The target is a bacterial VOC domain-containing protein: MTHGLIHHIEIYVSDLNRTVHFWDWFLRELGYTPFQKWRGGQSWKIEETYLVFMQAEDRFLDIPYHRCRVGLNHLAFHASSREFVDAVTTKLKQKGITILYPDLHPFAGGDNHYAVYFEDPDRIKVELIAP

The starting antibody Fv, numbered sequentially along each chain, is: VH: QVQLVQSGAEVKKPGSSVKVSCKASGYTFTSHDLHWVRQAPGQGLEWMGIILLMRGLEYYNQRFKGRVTITADESTSTAYMELSSLRSEDTAVYYCARDSDSDQVIAYWGQGTLVTVSS VL: DIVMTQTPLSLSVTPGQPASISCRSSQSLLHYDGNNYLHWYLQKPGQSPQLLIYKASNRASGVPDRFSGSGSGTDFTLKISRVEAEDVGVYYCMQDPWYRDTFGQGTKLEIK

Modelled complex:
């Protein structure tokens, strides 16, 4: 066992049904499988790491998420290859998902940084990066 | 063996509040979610909200916006639903209900509590 | 929120004859886990509701096999193969995919 690896991350979202529709597809593309499900929450797991999305209570919905406020800026995931990034990018476009930095894609993160950046339904920024 | 026993009928004036209790027995109280559902005379079932006892979260039907509060007391295995700013259209039978053991589907119902709102 | 629409709203049946009740949802109730989160309840006169069918087609414990449920996605049906006098009451469909439940308007079943 390697100490210090992230065991799980939990994220409150504005509309869990909408979030699950988006993240179930994307996480399965990466090899995640469904893990836990309860009223107000759903998780997916890959190896020993899992992600949890939970429905925020109504009293916390008055201020939406924004990636430039204090808190989470984005989530980044490994891709096995540049070809995999390209295949996912095509599928994202087919689903009508906003691709960020389209004029700099696939090098928006720098000259040797091959990635696609996109948004989930709450405008959480997501990055998929090739080695 | 699962039992949900609710408090007795109440008569209330418009503008007041009512707090209905639901005492659970026959299972580990915090291991299951509890719902509140109401039924006005001659009308259908209307879901009011849920408390997730294990996680300490509550979700409400937005039609009640801020008037419903669901709480629980683990030491007495009792859930409560409080409805404030009562109106005559809040006259209804109020039910508490618990999910099934394995499928998380409402399966056990209390006997219902009639709340009458009249001048 | 998901709107549940039942048809018919009222049904009068001769004992021994079949009955069929439809429920339509405004959104698909088929989840990625392969289940349809659609349930059927019966409320007999003067009683609390009771679960009949869960996840579209599974009979709850103690429910006679003359009751069956079918359907997927947005269209669901409850069937009673031979109606008996004890079947009178109001039938509700209900959805609960995650955290907010919605009932249909109800279908009243009476014996002719």
């Amino acid at each position: 066992m390697t100490h210090g690896l992230i065991h799980h991350i939990e994220i409150y979202v504005s509309d869990l049904n909408r979030t699950v529709h988006f993240w179930d597809w994307f996480l399965r593309e990466l090899g995640y499988t469904p893990f836990q499900k309860w009223r107000g929450g759903q998780s997916w797991k890959i190896e020993e790491t899992y992600l949890v999305f939970m429905q925020a209570e109504d009293r916390f919905l008055d201020i939406p998420y924004h990636r430039c406020r204090v808190g989470l800026n984005h989530l980044a995931f490994h891709a096995s290859s540049r070809e995999f990034v390209d295949a996912v990018t095509t599928k994202l476009k087919q689903k009508g998902i906003t691709i960020l930095y389209p004029d700099l894609h696939p090098f928006a993160g720098g000259d040797n940084h091959y990635a696609v950046y996109f948004e989930d339904p709450d405008r959480i920024k997501v990055e998929l990066i090739a080695p | 063996q699962v039992q949900l026993v609710q408090s007795g009928a109440e008569v209330k004036k418009p503008g007041s509040s009512v707090k209905v209790s639901c005492k659970a027995s026959g299972y580990t109280f915090t291991s299951h979610d509890l719902h509140w559902v109401r039924q006005a005379p001659g009308q259908g079932l209307e879901w009011m909200g849920i408390i997730l006892l294990m996680r300490g979260l509550e979700y409400y039907n937005q039609r009640f916006k801020g008037r419903v509060t669901i709480t629980a007391d683990e030491s007495t295995s009792t859930a409560y639903m409080e409805l404030s700013s009562l109106r005559s259209e809040d006259t209804a039978v109020y039910y508490c209900a618990r999910d099934s053991d394995s499928d998380q589907v409402i399966a056990y119902w209390g006997q219902g509590t009639l709340v009458t709102v009249s001048s | 929120d998901i709107v549940m629409t039942q048809t018919p709203l009222s049904l009068s049946v001769t004992p021994g004859q079949p009955a069929s009740i439809s429920c339509r949802s405004s959104q698909s109730l088929l989840h990625y886990d392969g289940n349809n989160y659609l349930h059927w309840y019966l409320q007999k006169p003067g009683q609390s509701p009771q679960l009949l069918i869960y996840k579209a087609s599974n009979r709850a414990s103690g429910v006679p096999d003359r009751f069956s449920g079918s359907g997927s996605g947005t269209d669901f049906t409850l069937k009673i193969s031979r109606v008996e006098a004890e079947d009178v009451g109001v039938y509700y469909c209900m959805q609960d995919p995650w955290y907010r439940d919605t009932f249909g308007q109800g279908t009243k079943l009476e014996i002719k």

All structures and binding outcomes come from computed assessments of the interface, not from measurement.

## Step 1: Heavy 56 and 58

Heavy Gly56Ile/Glu58Asp, in CDR-H2, ranks far worse than the starting design, which remains the template. Originally, heavy Gly56 grazes target Glu57, while heavy Glu58 makes a backbone hydrogen bond to it despite their like charges. The variant cannot be placed reliably on the target, so its contacts cannot explain the loss.

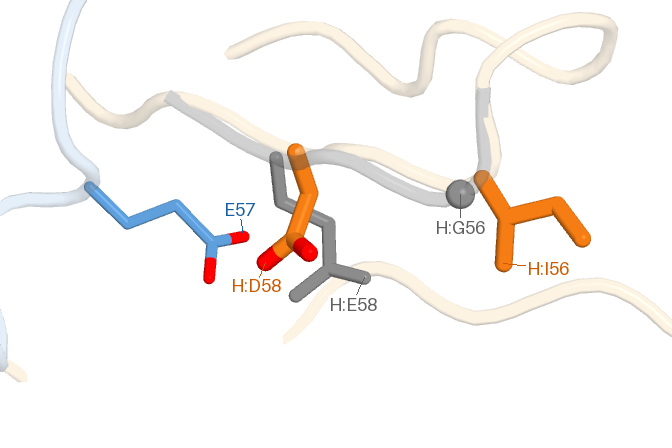
Heavy Gly56Ile/Glu58Asp is overlaid on the template's pose near target Glu57, with old side chains in gray, new ones in orange and target residues in blue. In every panel, a dashed line is a polar contact in that particular model; the text follows the consensus of the predictions, so the two can differ.

## Step 2: Heavy 33 and 55

With heavy Asp33Leu/Arg55Trp, in CDR-H1 and CDR-H2, computed binding goes down sharply. In the template, which is kept, heavy Asp33 lies at the edge of target Arg39 and heavy Arg55 rests against target Trp38. Both mutations trade a charge for a hydrophobic group, but no dependable pose emerges to show which matters.

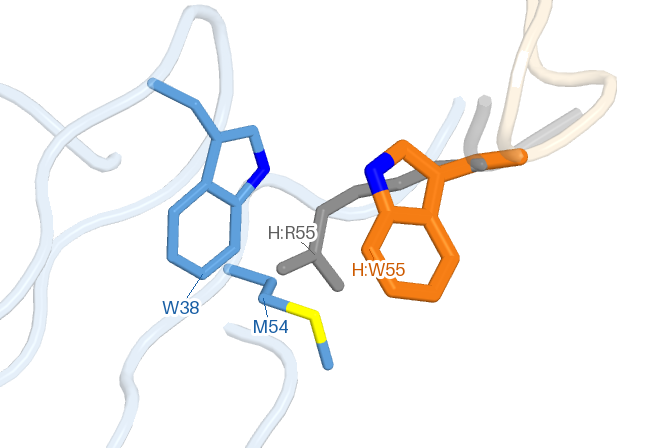
Heavy Arg55Trp is superimposed on the template's pose beside target Trp38 and Met54.

## Step 3: Light 32

Light Tyr32Val, in CDR-L1, is predicted to improve binding greatly, and the variant becomes the template. Valine keeps the tyrosine's contacts with Val20 and Asp24 on the target helix. Light Trp98 gains contact with target His21 and a backbone-to-backbone hydrogen bond with target Gly40, although heavy His35 leaves target Arg39 and light Tyr99 loses its hydrogen bond to target Gln55. The smaller side chain may let the light chain settle more closely against the helix.

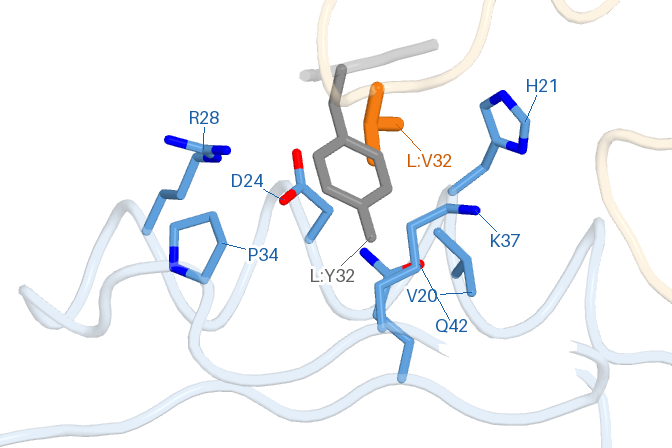
Light Tyr32Val is shown with target residues including Val20, His21 and Asp24.

## Step 4: Heavy 57 and light 101

Heavy Leu57Trp/light Asp101Thr, in CDR-H2 and CDR-L3, ranks far worse and is set aside. The template's heavy Leu57 lies against target Glu57, and its light Asp101 forms a salt bridge with target Arg39. The variant has no trustworthy pose; crowding by the indole and loss of the charge pair are both plausible causes.

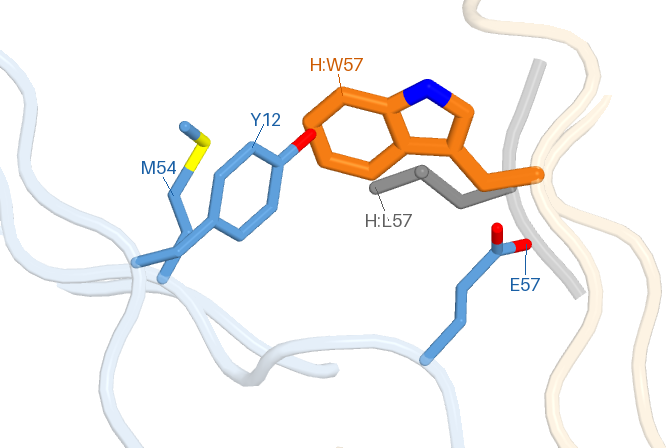
Heavy Leu57Trp is laid onto the template's pose near target Tyr12, Met54 and Glu57.

## Step 5: Heavy 55

The CDR-H2 mutation heavy Arg55Tyr is predicted to impair binding severely, so arginine stays. Arginine lies against target Trp38, whereas the tyrosine variant finds no reliable placement. A flexible, positively charged side chain may suit this indole and the acidic residues nearby better than an aromatic ring does, which also fits step 2.

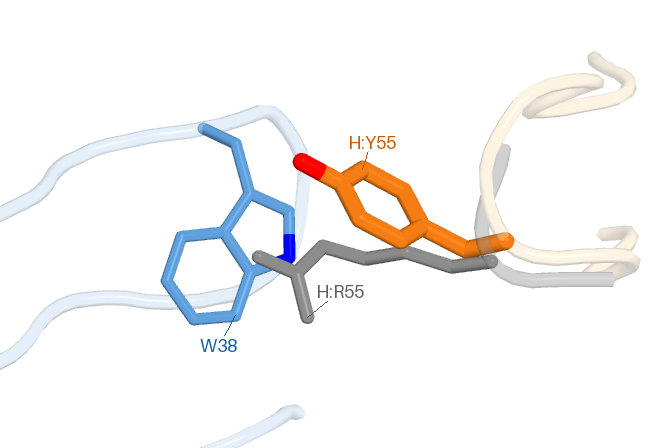
Heavy Arg55Tyr is overlaid on the template's pose next to target Trp38.

## Step 6: Light 32 and 98

Computed binding goes down steeply with light Val32Tyr/Trp98Ser, in CDR-L1 and CDR-L3, and the template stands. The restored tyrosine still meets target Val20 and Asp24 and adds a hydrogen bond to His21. Serine, however, only brushes target Asn17 and Arg39, where tryptophan covers Leu16, Asn17, Val20 and His21 and bonds to the Gly40 backbone. Light Tyr37 also loses its hydrogen bond to target Lys37. The lost packing probably hurts, but step 3 suggests that the tyrosine is itself costly.

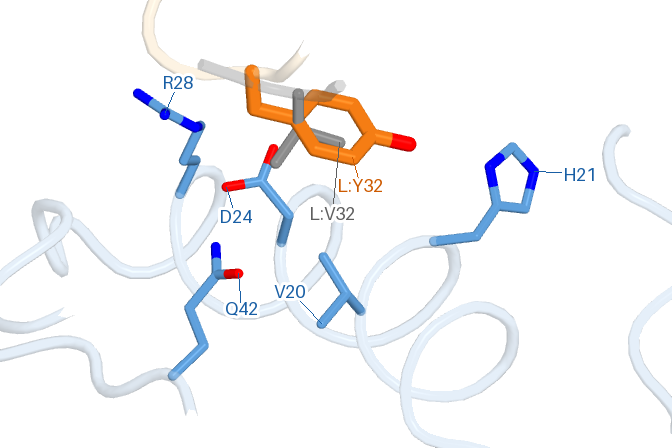
Light Val32Tyr appears with target Val20, His21, Asp24, Arg28 and Gln42.

## Step 7: Light 98

Light Trp98Tyr leaves computed binding essentially unchanged, and the template keeps its tryptophan. Tyrosine gives up target Leu16 and His21, but retains Asn17, Val20 and the backbone bond with Gly40, and adds a hydrogen bond to Asn17. That polar contact may offset the smaller ring's reduced coverage of the helix.

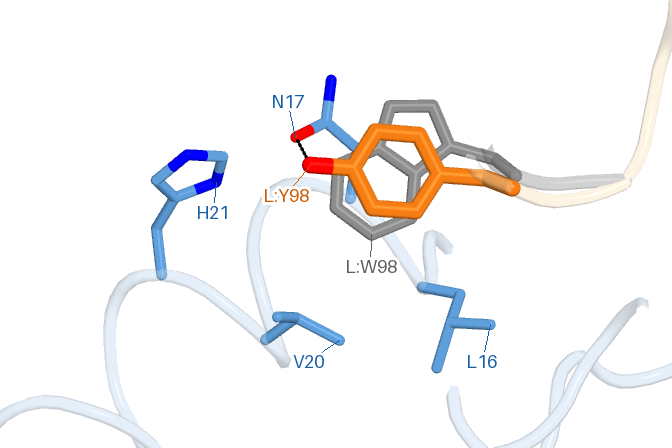
Light Trp98Tyr is drawn against target Leu16, Asn17, Val20 and His21.

## Step 8: Heavy 59 and light 99

Heavy Tyr59Phe/light Tyr99Val, in CDR-H2 and CDR-L3, ranks better and is carried forward. Without its hydroxyl, the heavy-chain ring loses a hydrogen bond to the target Gln55 backbone and lies along Gln55, Ala56 and Glu57. Light Val99 stays against target Gln55 and gains a backbone hydrogen bond to Arg39. Light Trp98 switches its backbone bond from target Gly40 to Arg39, which heavy Asp33 now also contacts. A closer fit around this arginine may explain the gain, though neither mutation can be credited alone.

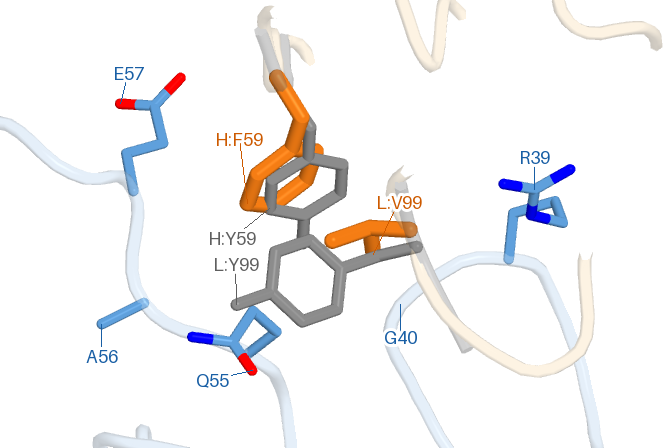
Heavy Tyr59Phe/light Tyr99Val is shown among target Arg39, Gly40, Gln55, Ala56 and Glu57.

## Step 9: Heavy 52 and 57

The CDR-H2 pair heavy Leu52Tyr/Leu57Asn is predicted to impair binding greatly and is not retained. Heavy Leu52 flanks target Arg39, but tyrosine meets Trp38 instead. Asparagine only skims target Tyr12 and Glu57, giving up the leucine's packing against the latter. Target Arg39 also loses its contact with heavy Asp33 and its bond to light Val99, suggesting that its surroundings loosen.

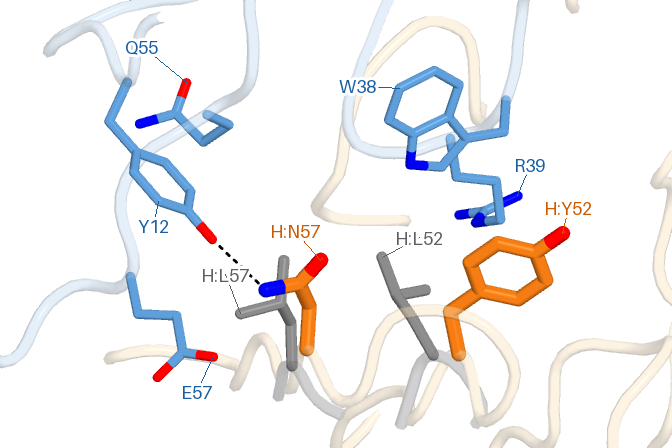
Heavy Leu52Tyr/Leu57Asn appears with target Tyr12, Trp38, Arg39, Gln55 and Glu57.

## Step 10: Heavy 59 and light 33

Heavy Phe59Asn/light Asp33Thr, in CDR-H2 and CDR-L1, ranks far worse, leaving the template in place. There, heavy Phe59 spans target Gln55, Ala56 and Glu57, and light Asp33 makes a salt bridge with target Lys37. The variant's pose is uncertain, and removing the ring, the charge or both could be responsible.

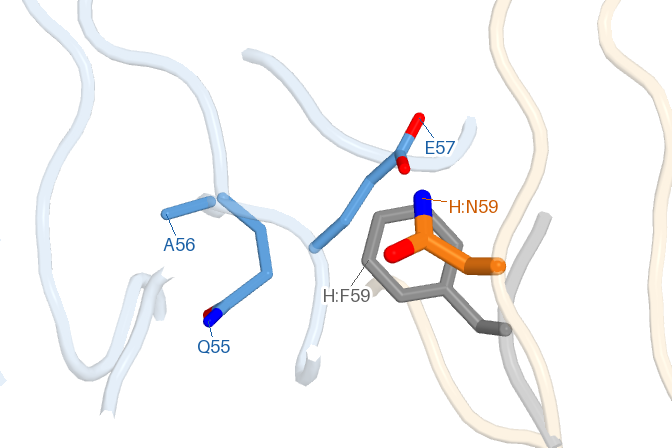
Heavy Phe59Asn is drawn beside target Gln55, Ala56 and Glu57.

## Step 11: Heavy 58 and light 96

With heavy Glu58Thr/light Asp96Gly, in CDR-H2 and CDR-L3, computed binding goes up, and both mutations enter the template. Threonine keeps the backbone bond to target Glu57 and replaces a like-charge approach with another hydrogen bond. Glycine forfeits a salt bridge with target Arg39, but heavy Asp99 forms one instead and heavy His35 adds a hydrogen bond. Light Tyr37 and Val99 lose their bonds to target Lys37 and Arg39, respectively. Reduced repulsion, the arginine's new partners or both may outweigh these losses.

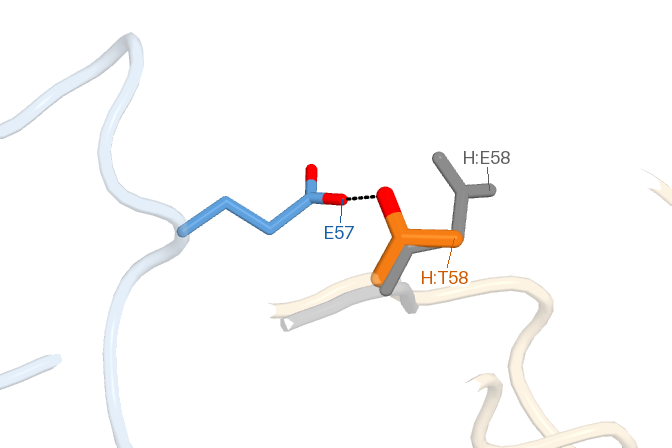
Heavy Glu58Thr is shown next to target Glu57.

## Step 12: Heavy 56 and 57

Heavy Gly56Ile/Leu57Pro ranks far worse and is discarded. Glycine lies just within reach of target Glu57, whereas isoleucine makes no lasting target contact. Proline, like leucine, rests on Glu57, but heavy Thr58 loses a hydrogen bond to that residue, and light Pro97 loses its backbone bond to target Lys37. Both mutations restrict the backbone and may distort CDR-H2. Step 1 shares the isoleucine, but neither step isolates it.

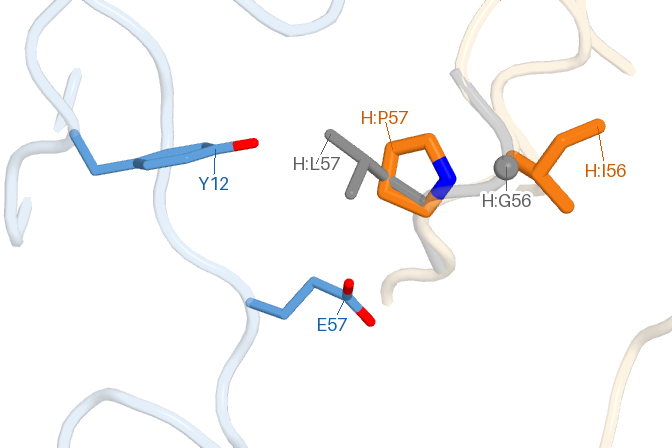
Heavy Gly56Ile/Leu57Pro is drawn with target Tyr12 and Glu57.

## Step 13: Heavy 59 and light 100

Heavy Phe59Tyr/light Arg100Lys, in CDR-H2 and CDR-L3, ranks about level with the template and is not adopted. Tyrosine regains the hydrogen bond to the target Gln55 backbone but no longer covers Ala56. Lysine preserves the arginine's salt bridge with target Asp58, to which heavy Tyr60 adds a backbone hydrogen bond. Keeping the ring and the positive charge appears sufficient.

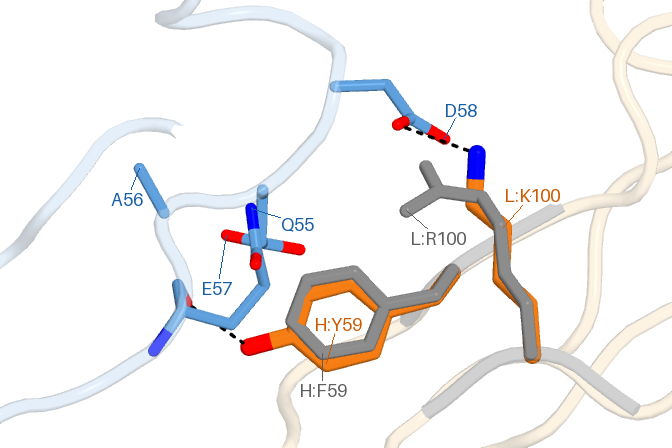
Heavy Phe59Tyr/light Arg100Lys appears alongside target Gln55, Ala56, Glu57 and Asp58.

## Step 14: Heavy 106 and light 97

Heavy Ile106Tyr/light Pro97Leu, in CDR-H3 and CDR-L3, is predicted to improve binding and gives the new template. Both isoleucine and tyrosine scarcely reach target Arg39, while leucine loses the proline's backbone bond to target Lys37 and merely grazes Asn17. These contacts do not explain the gain, which may be indirect. Light Asp33 and Tyr37 regain their bonds to target Lys37, and heavy Asp99 closes against Arg39, although heavy Gln104 loses contacts with target Lys37 and Trp38.

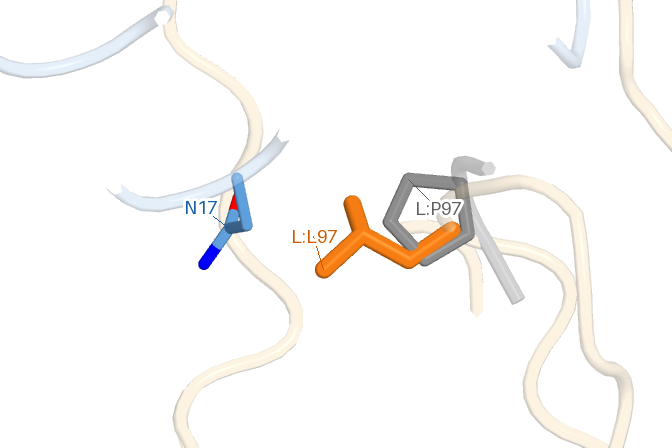
Light Pro97Leu is shown near target Asn17.

## Step 15: Light 37 and 97

Computed binding goes down with light Tyr37Gln/Leu97Ile, in CDR-L1 and CDR-L3, so neither mutation is kept. Tyrosine hydrogen-bonds to target Lys37, which the shorter glutamine hardly reaches, while isoleucine is as peripheral to target Asn17 as leucine. Light His31 gains a hydrogen bond to target Gln42, but heavy Asp99 loses its packing against target Arg39. The missing lysine bond is a plausible, though unisolated, cause.

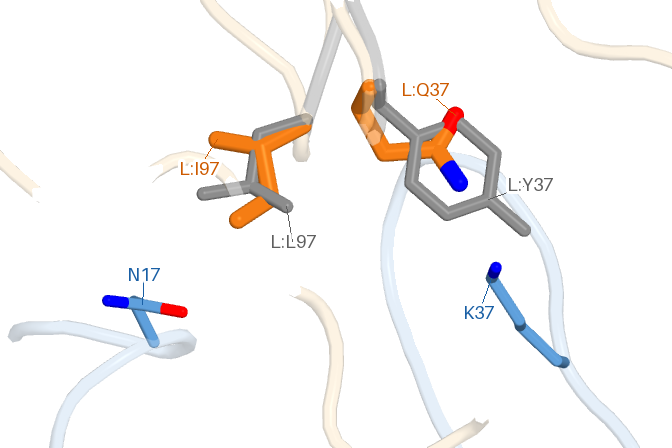
Light Tyr37Gln/Leu97Ile is drawn with target Asn17 and Lys37.

## The resulting design and the target's preferences

The best design is the template from step 14, which ranks far better than the start: VH: QVQLVQSGAEVKKPGSSVKVSCKASGYTFTSHDLHWVRQAPGQGLEWMGIILLMRGLTFYNQRFKGRVTITADESTSTAYMELSSLRSEDTAVYYCARDSDSDQVYAYWGQGTLVTVSS VL: DIVMTQTPLSLSVTPGQPASISCRSSQSLLHVDGNNYLHWYLQKPGQSPQLLIYKASNRASGVPDRFSGSGSGTDFTLKISRVEAEDVGVYYCMQGLWVRDTFGQGTKLEIK

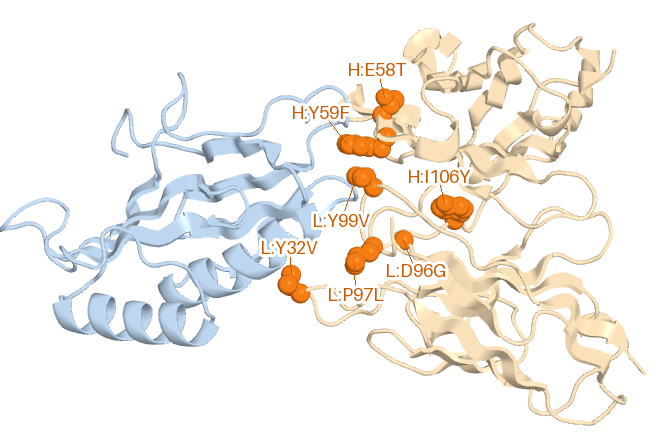
The whole final complex shows the target in pale blue and the binder in pale orange, with side chains that differ from the start as orange spheres.

The predictions favor a binder that surrounds target Arg39 with acidic partners, heavy Asp99 and light Asp101, supported by packing from heavy Ile50 and hydrogen bonds from heavy His35 and the CDR3 backbones. An additional acid at light 96 appears dispensable. Target Lys37 is matched by an acid at light 33 and a long hydrogen-bonding side chain, tyrosine, at light 37, while target Trp38 and Glu10 suit arginine at heavy 55.

Against the target helix, the predictions favor compact valine at light 32 and tryptophan or tyrosine at light 98. Along target Gln55 to Asp58, they favor leucine at heavy 57, a neutral hydrogen-bonding residue at heavy 58, an aromatic ring at heavy 59 and a positive charge at light 100.

The clearest things to avoid are tyrosine at light 32 and at heavy 55, each tested alone. Paired mutations argue more tentatively against enlarging or stiffening heavy 56 and 57, placing an acid beside target Glu57, and replacing the rings at heavy 59 or light 98 with small polar side chains.